Editing a minibinder against an Acidobacteriota peptidase M15A domain protein

The target is a peptidase M15A C-terminal domain-containing protein from an Acidobacteriota bacterium, and the chain used here may be just one domain of it.

Target sequence: MAVNYNGKTVSDEEVKNVLEAISEYFGKDVNVTSGDRGTALSIGAGSKSLHLQNRAADFHVQDYDDATAYLHIKVFASQFFKTGERYEFIWHGPHTNTSGQHLHLGRSGSNANGYVKFLKEGVTSEGSGVYARDAVMQMVWSARSDSA

Starting minibinder, 83 residues: NIFTKIFLKLLEIVSSLQDSFQKRFMPAFIKAAEGDEDPEEGEEEEETEEGKKRRKMMKKILKILKIILKLLKIFHAILKALQ

The two are predicted to dock like this:
Amino acid sequence: MAVNYNGKTVSDEEVKNVLEAISEYFGKDVNVTSGDRGTALSIGAGSKSLHLQNRAADFHVQDYDDATAYLHIKVFASQFFKTGERYEFIWHGPHTNTSGQHLHLGRSGSNANGYVKFLKEGVTSEGSGVYARDAVMQMVWSARSDSA
Amino acid sequence: NIFTKIFLKLLEIVSSLQDSFQKRFMPAFIKAAEGDEDPEEGEEEEETEEGKKRRKMMKKILKILKIILKLLKIFHAILKALQ
Repeated sequence: MAVNYNGKTVSDEEVKNVLEAISEYFGKDVNVTSGDRGTALSIGAGSKSLHLQNRAADFHVQDYDDATAYLHIKVFASQFFKTGERYEFIWHGPHTNTSGQHLHLGRSGSNANGYVKFLKEGVTSEGSGVYARDAVMQMVWSARSDSA
Repeated sequence: NIFTKIFLKLLEIVSSLQDSFQKRFMPAFIKAAEGDEDPEEGEEEEETEEGKKRRKMMKKILKILKIILKLLKIFHAILKALQ
């Protein structure tokens, strides 16, 4: 089991650490499909896209469909996400990404009030995909935190 | 595999319990996070008797959730070993 970056750059150490923890939990490779996309301009402009701030990675878990992997990661969030950090974790279903499904991990920054925002695909009455808010989980304990 | 389906159903149930817990005990935090705001500093007030009871219940439920997650992690490990 390993995190395969496939030539993509993922510079944020905490994003990389979460990907490693996910690979370890599943006992499977994590295959990165997208990472850093930031420039000095996008970072200076405060882009809301965490990829444009170089704090995100898109990936799959080997041998798991993305919906199943998402559920495992959400339920066991304390195994992956540290206290004192803020993350987003998104499952893009087939209706929100025409290139196929994927998982998205992003870190917006450190904060004493740490949390994970979980989002998954919602589908409108017209059949179009939209991001649906799934949950916000306050990280009050984590196996990855020394204070746990 | 029927045991894998059972495990996934259990994950869904626990996910719903976790969501309900967050909504019940952390509503201000969720509201702030949904608005991309930080919770207001100094929202801590002198604890009332109701506040003490609420915090004790929260800690008890968190302990129960931790136990449930430990059992689910063991179940997952067994399923992985059998594959």

The site spans a helical face around target H72, V75 and F76, with Y25 alongside, and a strand surface around target Y115, V136 and Q138. Binder helices 1 and 3 cover the helical face, and helix 2 lies on the strands. All structures and outcomes here are computed rather than measured. Below, residues belong to the binder unless marked as the target's.

Trial 1, M26F/H76F, is predicted to stabilize the complex. F26 keeps methionine's contact with target Q138 and also reaches target V140. F76 gives up histidine's hydrogen bond to target Y25 but still rests against target Y25 and H72, adding target F26 and Y64. Broader nonpolar contact probably helps, though neither edit can be credited separately. Both carry forward into the running best.

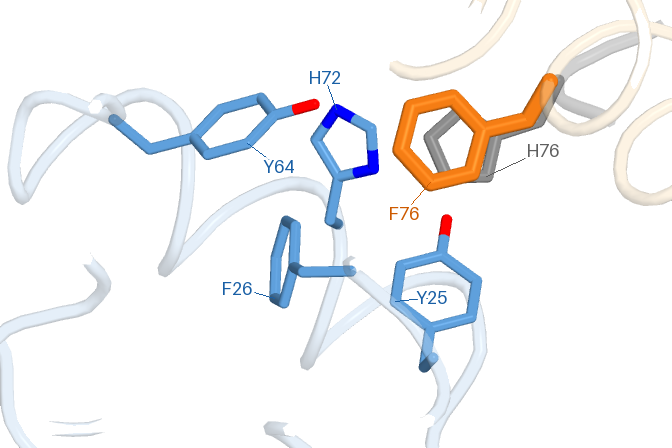
H76F beside target Y25, F26, Y64 and H72, with the old side chain gray, the new one orange and target residues blue. Only one of the repeated predictions is pictured each time, with dashes for its possible hydrogen bonds; the text goes by what most predictions agree on, which may be fewer bonds.

In trial 2, under L69I, the modelled interaction is essentially unaffected. Both isomers sit against target V75 and F76 from helix 3, so this hydrophobic patch seems to accept either branching pattern. L69 stays.

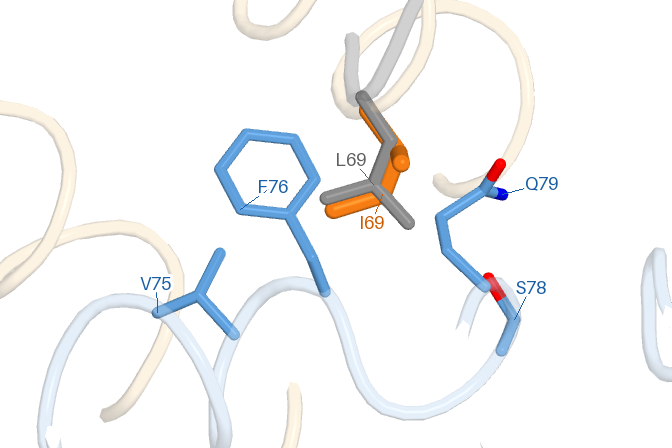
L69I with target V75, F76, S78 and Q79.

Trial 3, E12W/F29H: predicted binding deteriorates sharply, and the pair is dropped. E12 only grazes target L71, while F29 in helix 2 lies against target N113, Y115 and Q138. The variant has no reliable placement, so new contacts are unknown. Either the bulk at 12 or the more polar ring at 29 could be responsible.

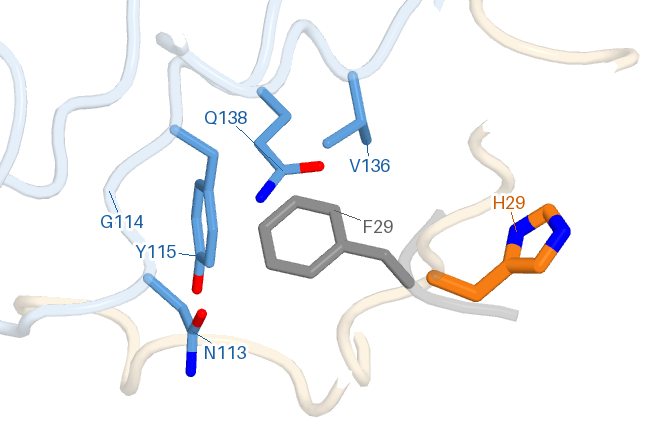
F29H overlaid on the earlier pose, near target N113, Y115, V136 and Q138.

Versus the running best, Q18F/A33V in trial 4 is expected to bind far worse, and is not kept. Q18 hydrogen-bonds to the backbone of target V75, which a phenylalanine side chain cannot do. A33 touches target Y115 and makes a backbone hydrogen bond to target K117. With no dependable model of the variant, a lost bond and crowding are both possible.

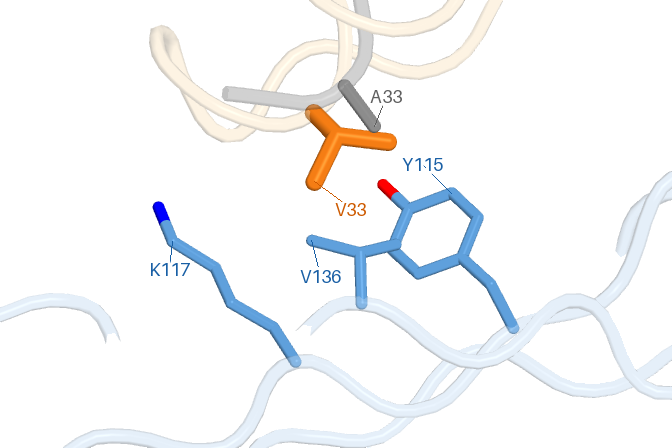
A33V with target Y115, K117 and V136.

Compared with the running best, E12D/E41L in trial 5 shows a large loss of predicted affinity and is discarded. Leucine cannot make the hydrogen bond from loop residue E41 to target N113, and aspartate generally suits a helix less well than glutamate. The bound arrangement is too uncertain to separate these explanations.

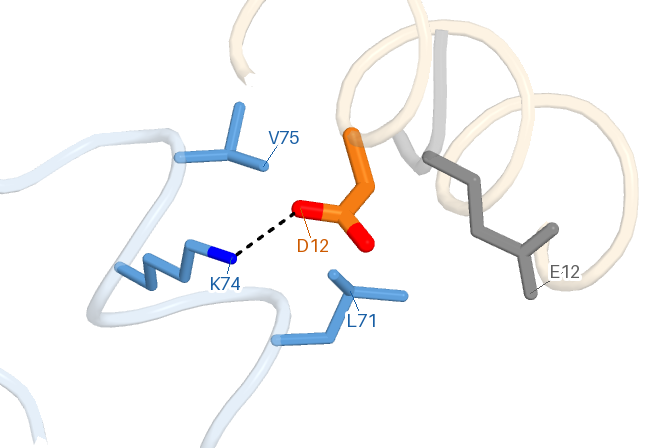
E12D with target L71, K74 and V75.

The modelled interface after F7H, trial 6, is plausibly as stable as before. F7 in helix 1 leans on target H72, whereas histidine hardly reaches it, suggesting that this contact contributes little. F7 is retained.

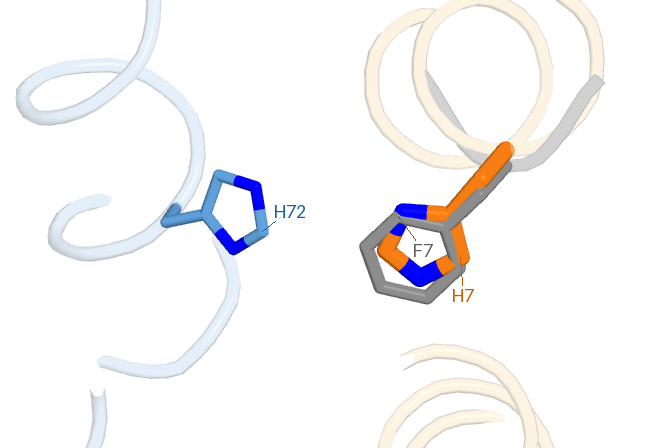
F7H next to target H72.

Trial 7, F76Y, is predicted to destabilize the complex severely. One added hydroxyl leaves the binder without a convincing pose. The phenylalanine sits among target Y25, F26, Y64 and H72, where there may be no room or hydrogen-bond partner for that group. The binder keeps F76.

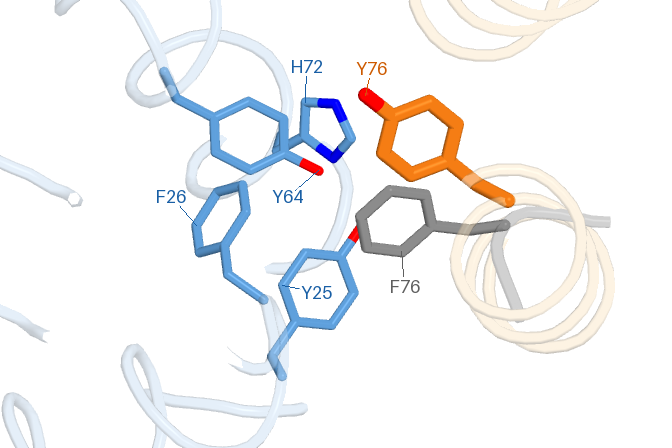
F76Y overlaid on the earlier pose, among target Y25, F26, Y64 and H72.

In trial 8, under F7H/K80M, the computed interaction is about the same. H7 again only brushes target H72. M80 trades lysine's hydrogen bond to the backbone of target Y25 for glancing contact with target Y25, F26 and Y64, so that bond looks dispensable. Neither edit is adopted.

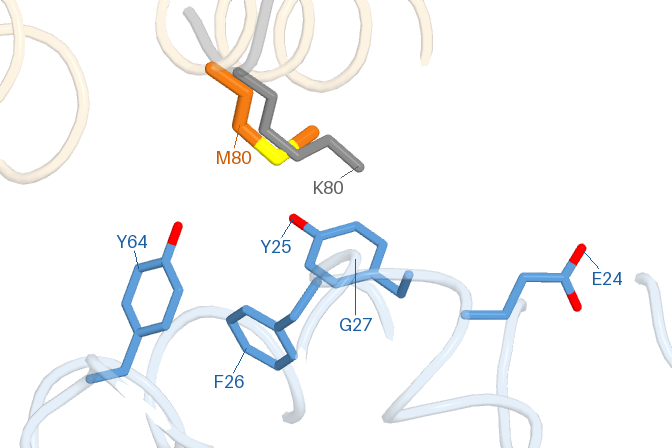
K80M with target E24, Y25, F26, G27 and Y64.

Trial 9, E12D/I30A: predicted binding falls steeply, and the running best stands. I30 in helix 2 covers target V136, which alanine would probably leave more exposed, although no trustworthy pose shows this. E12D, beside target L71, could also contribute.

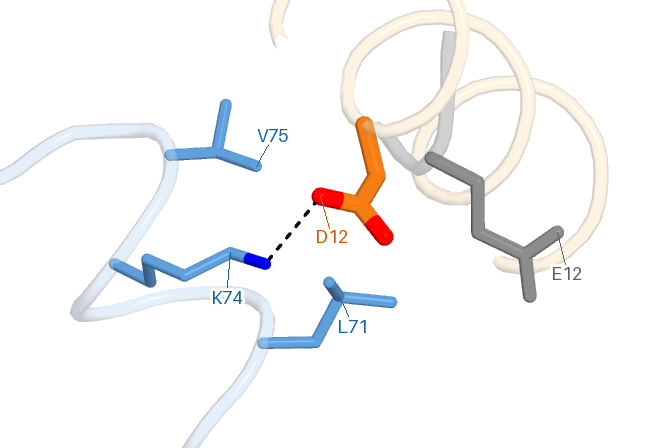
E12D near target L71, K74 and V75.

Versus the running best, L62A/F76H in trial 10 is expected to bind worse, and is set aside. A62 loses leucine's contact with target V140, which binder F26 also stops touching. H76 regains the hydrogen bond to target Y25 but loses target F26 and Y64. The bond apparently does not make up for thinner packing at both sites.

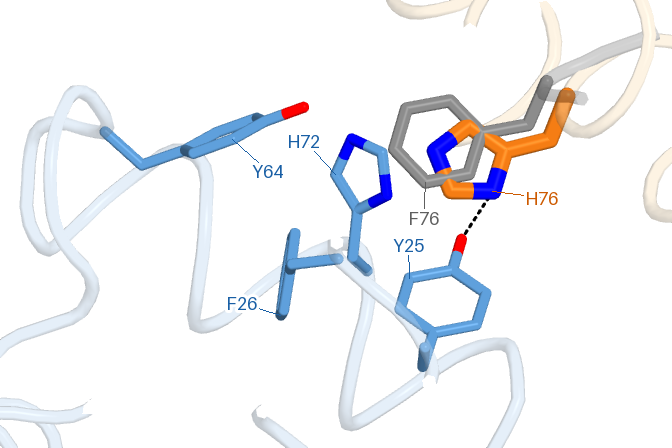
F76H with target Y25, F26, Y64 and H72.

Compared with the running best, L8A in trial 11 shows no real change in predicted affinity. L8 merely skims target T68, L71 and H72, and alanine still skims target L71, so there seems little to lose. L8 remains.

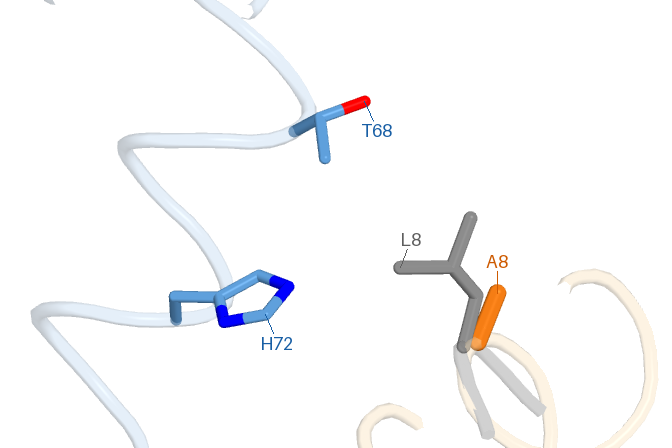
L8A with target T68 and H72.

The modelled interface after Q22M, trial 12, is plausibly just as stable. Methionine stays against target Q138 but loses the hydrogen bond to its backbone and the contact with target M137. New packing elsewhere, including F29 on target V136, may compensate. Q22 stays.

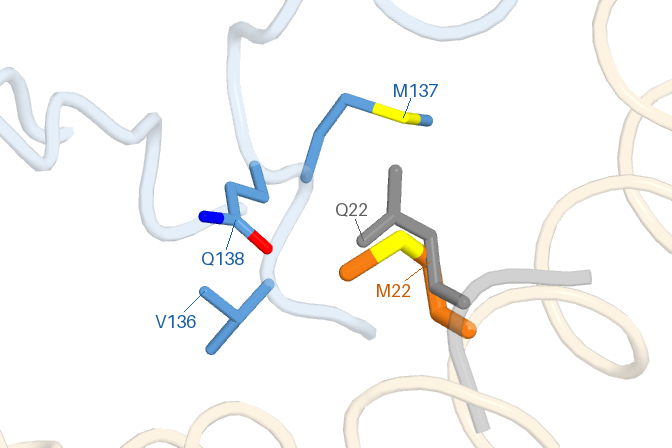
Q22M with target V136, M137 and Q138.

Trial 13, A33V, is predicted to stabilize the complex. Valine keeps the contact with target Y115 and adds packing against target K117 and V136, although the backbone hydrogen bond to target K117 disappears. Its extra methyl groups probably fill space between helix 2 and the strands. A33V joins the running best, and its result alone suggests that trial 4 suffered from Q18F or from the combination.

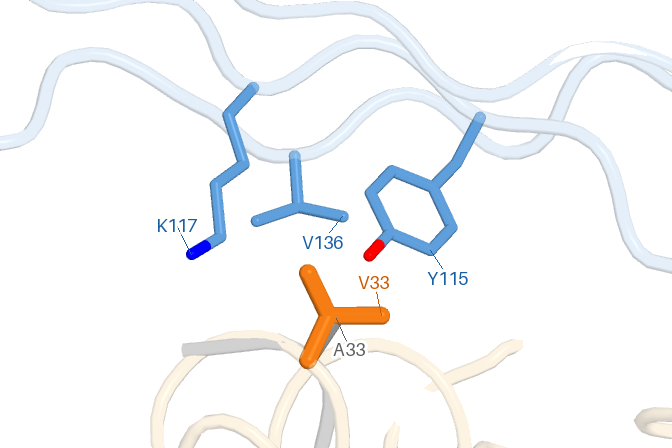
A33V beside target Y115, K117 and V136.

In trial 14, under F26M/L69Q, the computed interaction is strongly disfavoured, and the pair is rejected. F26M removes the ring lying on target Q138 and V140, while L69Q would put an amide against hydrophobic target V75 and F76. Burying that polar group is a likely cost, but the edits are not separated and no reliable complex emerges.

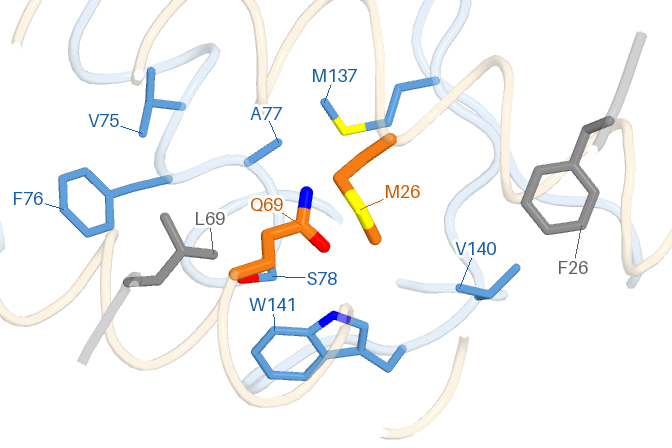
F26M/L69Q overlaid on the earlier pose, near target V75, F76, M137, V140 and W141.

Trial 15, L69M/K80W: predicted binding deteriorates greatly, so neither edit is kept. Methionine is more flexible than the leucine on target V75 and F76, and tryptophan is much bulkier than the lysine bonded to target Y25. Losing that bond is tolerated in trial 8, so crowding at 80 or poor fit at 69 seems likelier, though the pose is unresolved.

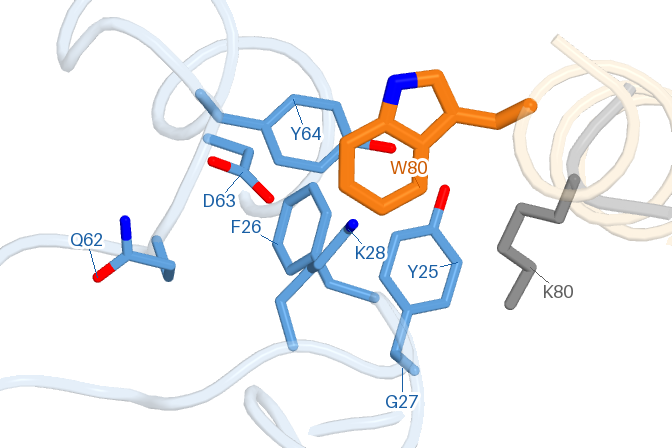
K80W overlaid on the earlier pose, near target Y25, F26, G27 and Y64.

Versus the running best, Q22R/F26L in trial 16 is expected to bind far worse, and is dropped. Arginine would bring a long, charged side chain toward target M137 and Q138, and leucine may not span target Q138 and V140 as the ring does. Without a credible pose, both remain guesses.

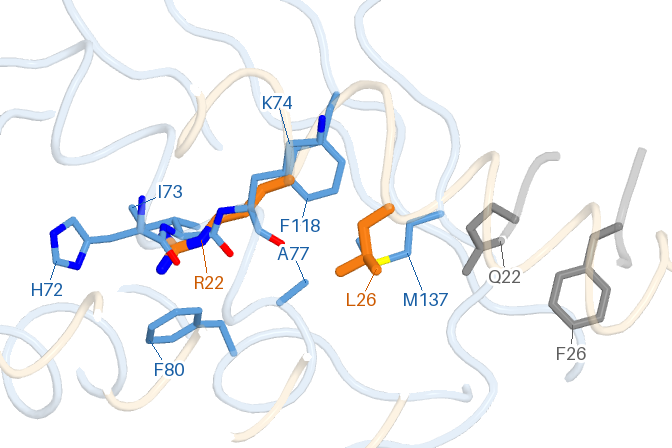
Q22R/F26L overlaid on the earlier pose, with target H72, K74, F118 and M137 among the residues drawn.

Compared with the running best, E12D/K80H in trial 17 shows a large loss of predicted affinity and is discarded. The binder cannot be placed with confidence. Histidine might fit poorly by target Y25, but E12D has now accompanied large losses with three different partners. The faint contact of E12 with target L71 does not explain that, though a weakened helix 1 might.

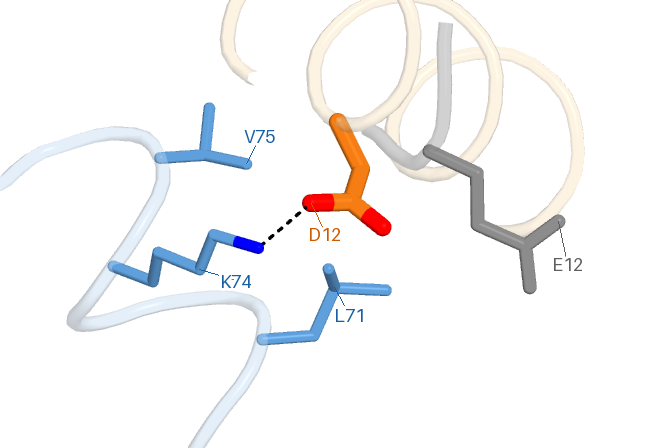
E12D alongside target L71, K74 and V75.

The modelled interface after E12Q/E34Q, trial 18, is plausibly far less stable, and the pair is not adopted. Both edits remove a negative charge, and the variant has no well-defined pose. E34 rests against target R133, so lost attraction may matter. Glutamine suits helices, so helix weakening alone would not account for every result involving position 12.

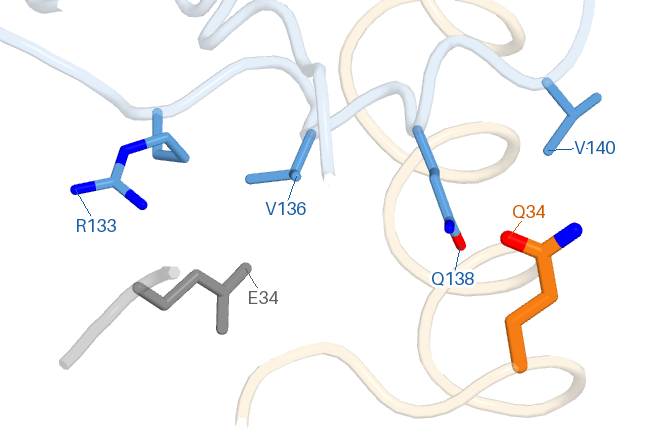
E34Q overlaid on the earlier pose, near target R133, V136, Q138 and V140.

The best design overall comes from trial 13 and carries M26F/A33V/H76F. It is predicted to bind far better than the start, with a confidently modelled interface.

Final sequence: NIFTKIFLKLLEIVSSLQDSFQKRFFPAFIKAVEGDEDPEEGEEEEETEEGKKRRKMMKKILKILKIILKLLKIFFAILKALQ

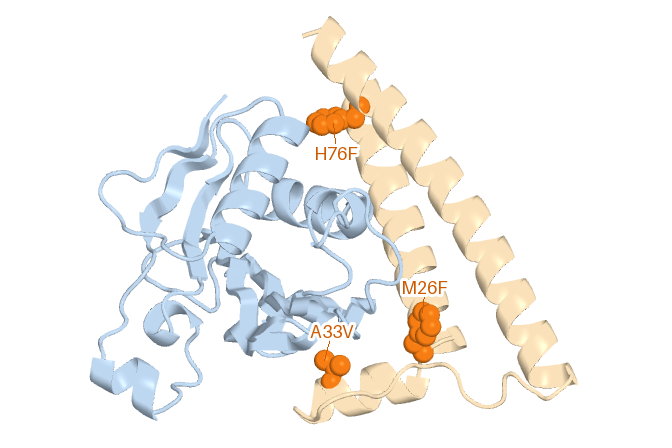
The final complex, with the target pale blue, the binder pale orange and side chains that differ from the start as orange spheres.

For this target, the predictions favour closely fitted nonpolar side chains: phenylalanine at 76 among target Y25, F26, Y64 and H72, valine at 33 over the strands, and leucine or isoleucine at 69 against target V75 and F76. Phenylalanine at 26 belongs to the favoured design but is never tested alone. F29 and I30 on the strands, Q18 at the backbone of target V75, and the glutamates at 12 and 34 look worth keeping, on evidence from paired edits only. L11 on the helical face is untested, as are the salt bridges from D19, D36 and D38 to target K74, K117 and R86.

Positions 7, 8, 22 and 80 tolerate some substitutions without a predicted gain. The clearest thing to avoid is tyrosine at 76. Less certainly, the predictions argue against an aromatic ring at 18, a polar residue at 69, and trimming the hydrophobic side chains that cover target V136 and V140.